The binder covers a long stretch of a Streptomyces antibiotic biosynthesis monooxygenase, taking in exposed strand edges and the largely hydrophobic faces of the helices beside them. It is a 64-residue minibinder that lays a strand between two target strands, with a helix before and after. Nothing here is measured: every structure and outcome is a computed prediction.

The target sequence is: MKVRDGCAEAFERTWRDAAAMTSDYPGALAQTMLRSPDDPLRYTITADWDSRENLAKYQLSEDRKALSATLDQLRESATKSLLDVVAHIGSSTASTTKGTVGT

The starting binder, our first lead, is: QSLEEYFESLLPALLRPMFMEMMLDAAAAEEEEEGGKGKGRVRIVYEFDLERIARIVEEMLRQQ

If we introduce E21Q/I56T, should we expect the binder to improve? No, expect no meaningful change. In the binder's first helix, E21 forms salt bridges with target R64 and R75, while the uncharged Q21 only grazes L60 and R75. In the second helix, T56 keeps target Q73 but loses L74. Binder D25 picks up a salt bridge to R75, which may compensate. The starting design remains the current lead.

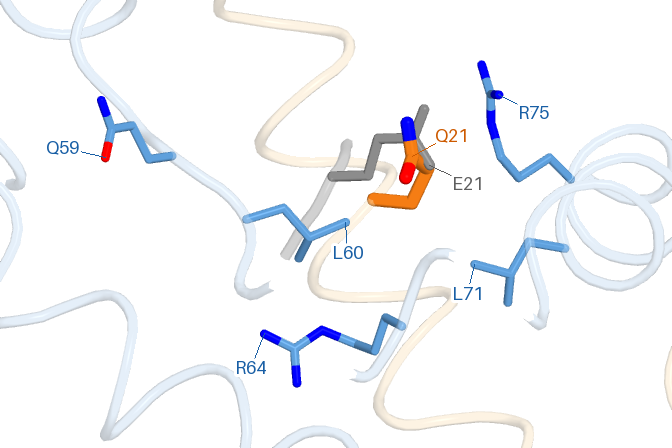
E21Q near target R64 and R75, with the old side chain gray, the new one orange and target residues blue. Throughout, dashed lines are the polar contacts of just the one model drawn; only those that persist from model to model count as bonds in the text.

Does I56T alone raise predicted binding? It doesn't; binding is flat. This time threonine reaches both target Q73 and L74, as isoleucine does. Both side chains branch at the first carbon, and the smaller, more polar one seems adequate here.

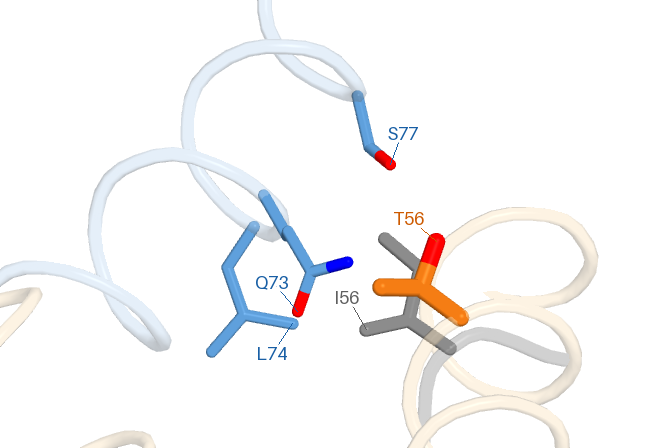
I56T beside target Q73, L74 and S77.

Would A28E hurt binding in the model? No, it's essentially neutral. A28, in the first helix, has no lasting contact with the target, whereas glutamate reaches target R64 and forms a salt bridge. The charges match, but an exposed ion pair competes with water, which may be why it adds so little.

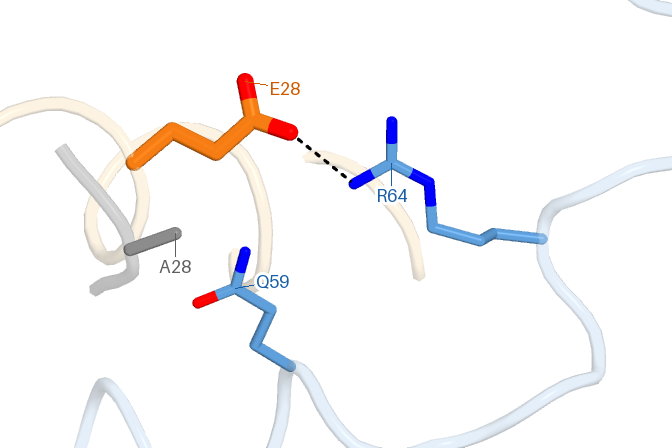
A28E near target Q59 and R64, with the old binder laid onto the new pose.

With F19Y, is the binder predicted to become less sticky? No, about equally sticky. F19 nestles from the first helix among target F11, T14, W15, A18 and I45. Tyrosine instead hydrogen-bonds to target Q31, and binder E21 loses its salt bridge to R64. The hydroxyl finds a partner, and the gains and losses appear to cancel.

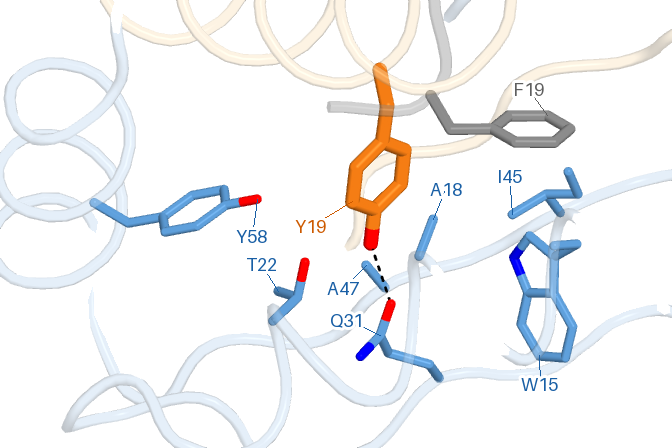
F19Y among target W15, A18, Q31 and I45.

Is it true that R41K/I53H leaves predicted binding unaffected? Yes, essentially. In the loop before the binder's strand, lysine preserves arginine's contacts with target L29 and V85, including the backbone hydrogen bond to V85. In the second helix, H53 holds on to target L74 but lets go of F11, a loss the design tolerates.

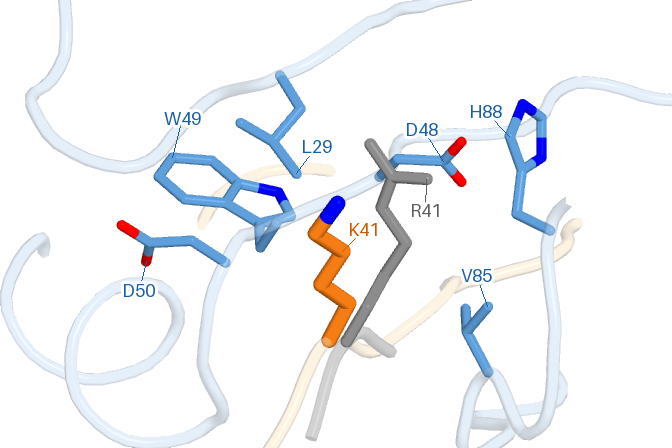
R41K next to target L29, D48 and V85.

True or false: the model favors L15Q/R41Y over the current lead. False; binding is unaffected. Glutamine in the first helix lies against target F11 and T14 just as leucine does. Y41 retains the old loop contacts, reaches target H88, and adds hydrogen bonds to D48 and the backbone of D50. This candidate's richer network brings no net gain.

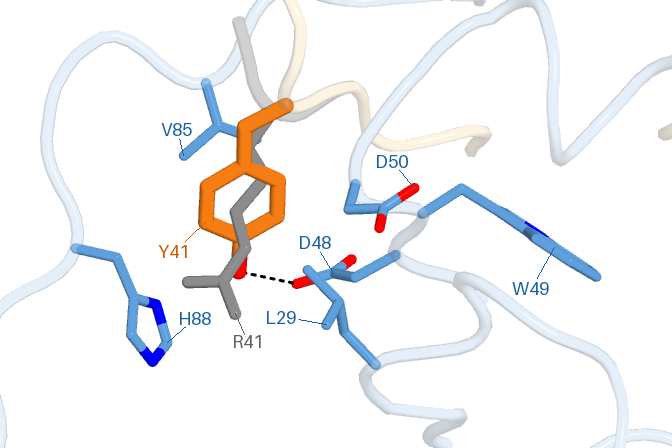
R41Y with target L29, D48, D50, V85 and H88.

Should we expect an improvement from E47T? No, expect much the same binding. Threonine suits a strand, and here it touches target R42 and hydrogen-bonds to T44. Both old and new residues pair with the backbone of target T79, which is probably this position's main job.

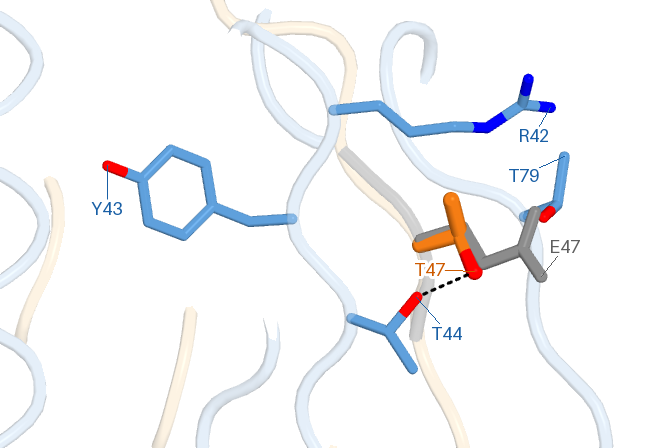
E47T near target R42, T44 and T79.

Say whether A13E/E34K raises predicted binding. It doesn't; binding holds level. In the first helix, A13 only brushes target L67 and E34 only brushes target R52. Neither replacement keeps a steady contact, so there is apparently little to lose, even by reversing a charge.

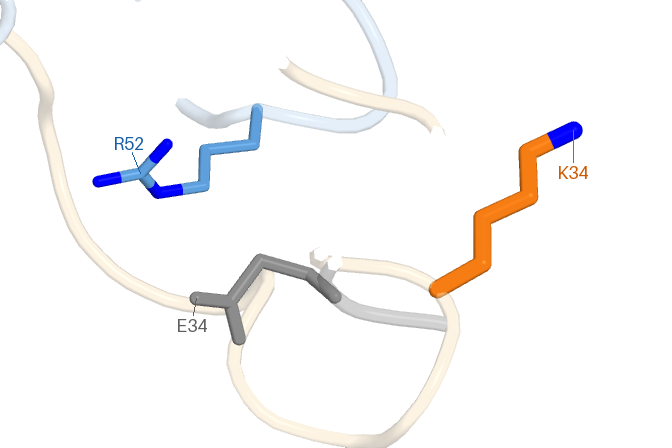
E34K near target R52.

Is D25E/E30A expected to hurt binding? No, it actually helps. Both substitutions lie in the first helix. The longer E25 keeps aspartate's salt bridge to target K80, and A30 settles against target S51, where E30 has no stable partner. Binder G40 also gains backbone hydrogen bonding to S51. A closer fit around the loop may explain the gain, though neither substitution is tested alone. This candidate becomes the current lead.

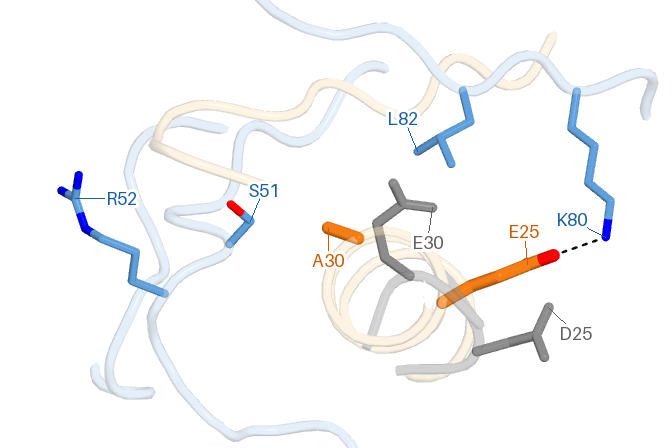
D25E/E30A with target S51, R52, K80 and L82.

Does R41M make the binder less sticky in the prediction? No, it is just as sticky. In the current lead, R41 forms a salt bridge with target D48. Methionine gives that up but still lies against L29, D48, V85 and H88 and keeps the backbone bond to V85. With lysine and tyrosine also tolerated, the position seems to depend little on charge.

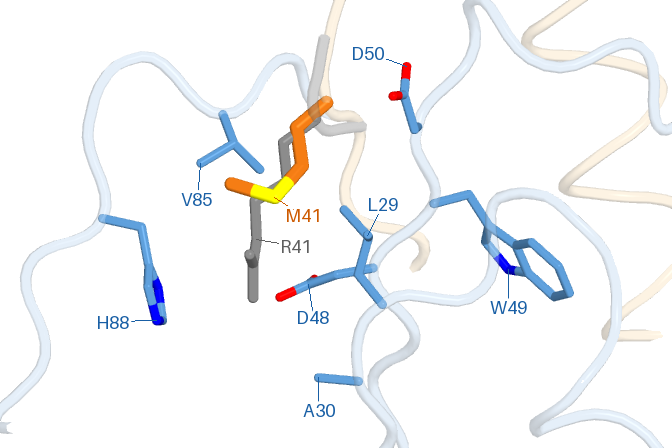
R41M beside target L29, D48, V85 and H88.

Would E58R leave predicted binding where it is? Yes, essentially unchanged. E58, in the second helix, touches target V3 and forms a salt bridge with R4. Arginine has the same charge as R4 and makes no lasting contact, so that ion pair looks dispensable.

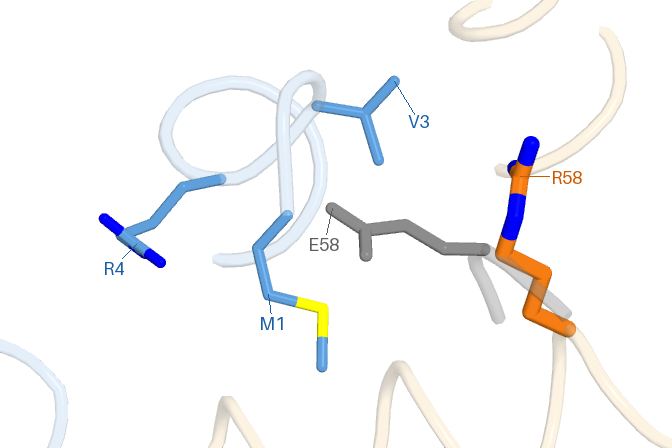
E58R near target V3 and R4.

True or false: L15P/E47K is predicted to favor binding. False; it disfavors binding, and the pose shifts. P15 loses leucine's contacts with target F11 and T14, while K47 keeps the backbone pairing with T79 and touches T44. Proline lacks the amide hydrogen a helix needs, making it the likelier culprit, especially as glutamine is tolerated there. The pair is not separated, however, and the current lead stands.

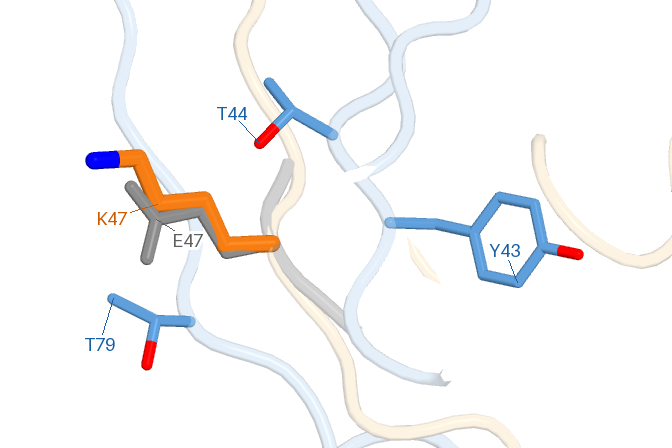
E47K by target Y43, T44 and T79.

If we introduce F19S/A28R, should the binder improve? No, expect a decline, again with a shifted pose. Serine gives up the whole cluster around target F11, W15 and I45 and merely skims Y25. R28, like the alanine it replaces, finds no steady partner. Since tyrosine is tolerated at binder position 19, losing the large ring is a plausible cause, though R28 may contribute.

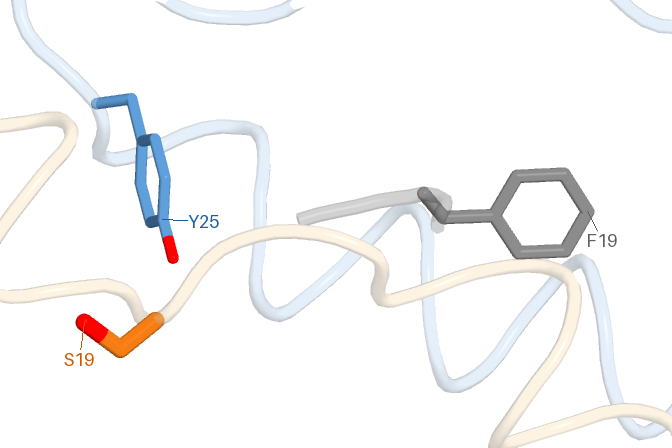
F19S near target Y25, with the old binder laid onto the new pose.

Does F7Y raise computed binding? It doesn't; the two designs come out about even. Early in the first helix, F7 rests on target V3, G6 and C7, and its backbone hydrogen-bonds to R13. Tyrosine keeps all of this and adds a hydrogen bond to the backbone of V3, without evident benefit.

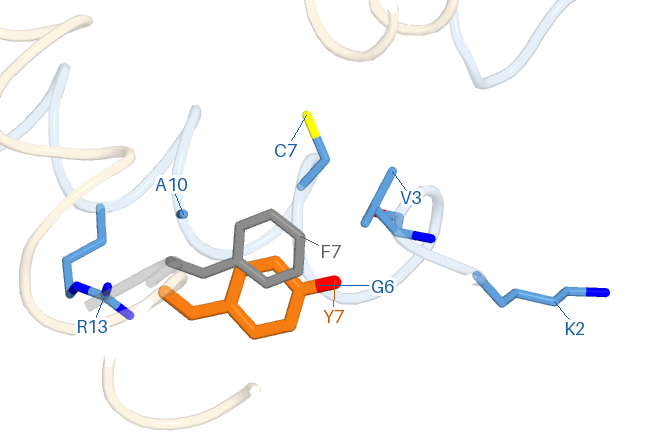
F7Y against target V3, G6, C7 and R13.

And does F7L hurt predicted binding? No, it helps. Leucine stays on target G6 and C7 but drops the V3 contact and the R13 hydrogen bond. Binder L3 now covers V3, and L14 meets target T70. Perhaps a smaller side chain lets the helix sit more comfortably than either aromatic ring allows. F7L joins D25E/E30A in the current lead.

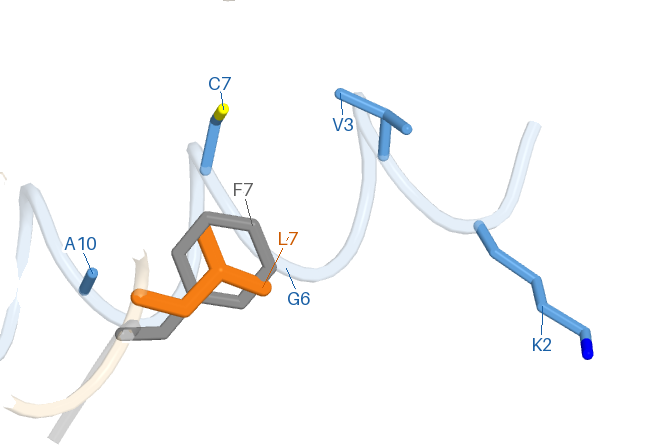
F7L against target V3, G6 and C7.

With R16K, does the modelled binder become less sticky? No, equally sticky. In the first helix, arginine makes only glancing contact with target T14, while lysine leans on M21. Trading one long, positive side chain for another seems to matter little here.

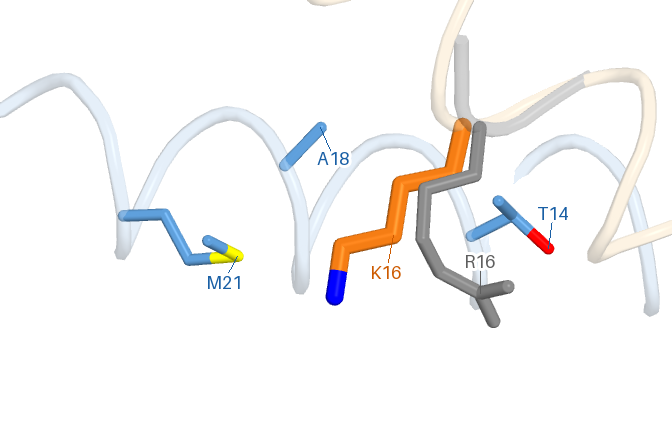
R16K near target T14, A18 and M21.

Is it true that L50G leaves binding unaffected? No, predicted binding drops sharply, and the model can no longer place the binder with confidence. At the start of the second helix, L50 fills a hydrophobic site formed by target A8, F11, L41 and Y43, and bonds to the backbone of L41. Glycine probably both empties that site and loosens the junction of strand and helix. The current lead keeps its leucine.

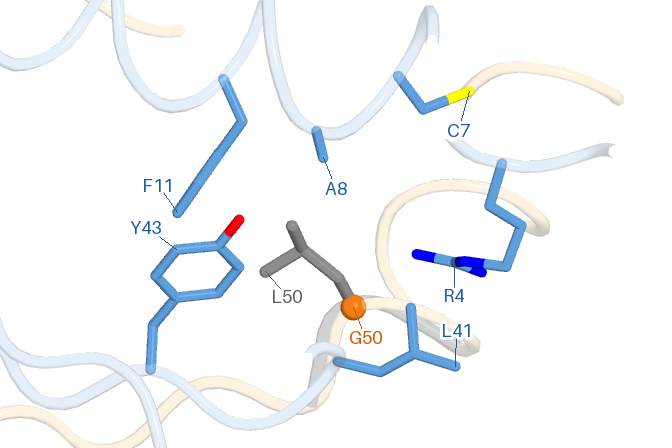
L50G at the site lined by target A8, F11, L41 and Y43.

True or false: relative to the current lead, Y46M is predicted to favor binding. True. On the binder's strand, Y46 lies against target K80. Methionine keeps the backbone pairing with target I45 and now nestles against that residue too, while binder M22 gains a contact with target A78. A flexible, nonpolar chain may fit this spot better than a rigid ring. The substitution is kept.

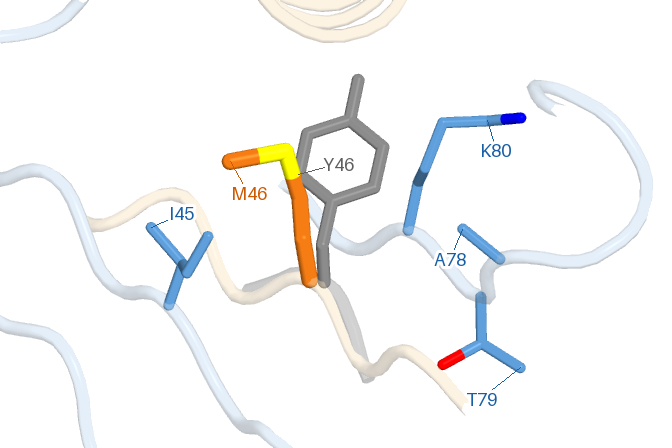
Y46M among target I45, A78, T79 and K80.

The best design overall is therefore F7L/D25E/E30A/Y46M. It is predicted to bind far better than the starting binder, with a confidently modelled interface.

Its sequence is: QSLEEYLESLLPALLRPMFMEMMLEAAAAAEEEEGGKGKGRVRIVMEFDLERIARIVEEMLRQQ

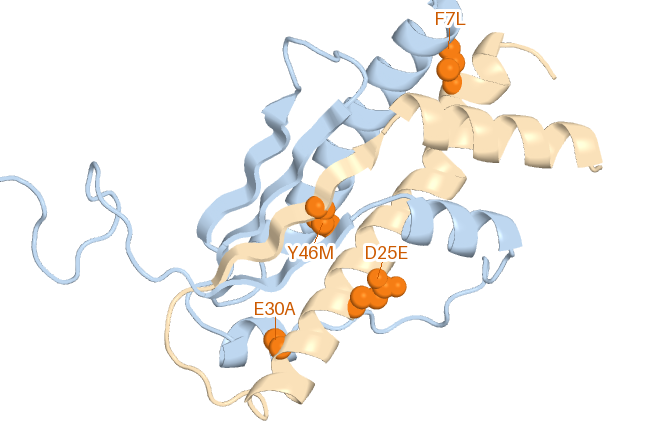
The final complex, with the target pale blue, the binder pale orange and the side chains that differ from the start as orange spheres.

So what does this target want? The predictions favor a binder strand, running through positions 42 to 48, that pairs with target Y43 to W49 on one side and T79 to L83 on the other. Around it they favor hydrophobic cover for target F11 and its neighbors. Leucine at binder position 50 has the clearest support, and a large ring at 19 probably matters too. Binder F48 touches the same patch but is untested.

The model also prefers leucine to an aromatic at binder position 7, methionine to tyrosine at 46, and E25 together with A30. Positions 41 and 56 accept varied side chains, and single salt bridges or hydrogen bonds added or removed at the edges change little. The predictions argue against glycine at 50 and, less certainly because each comes with a second substitution, against proline at 15 and serine at 19.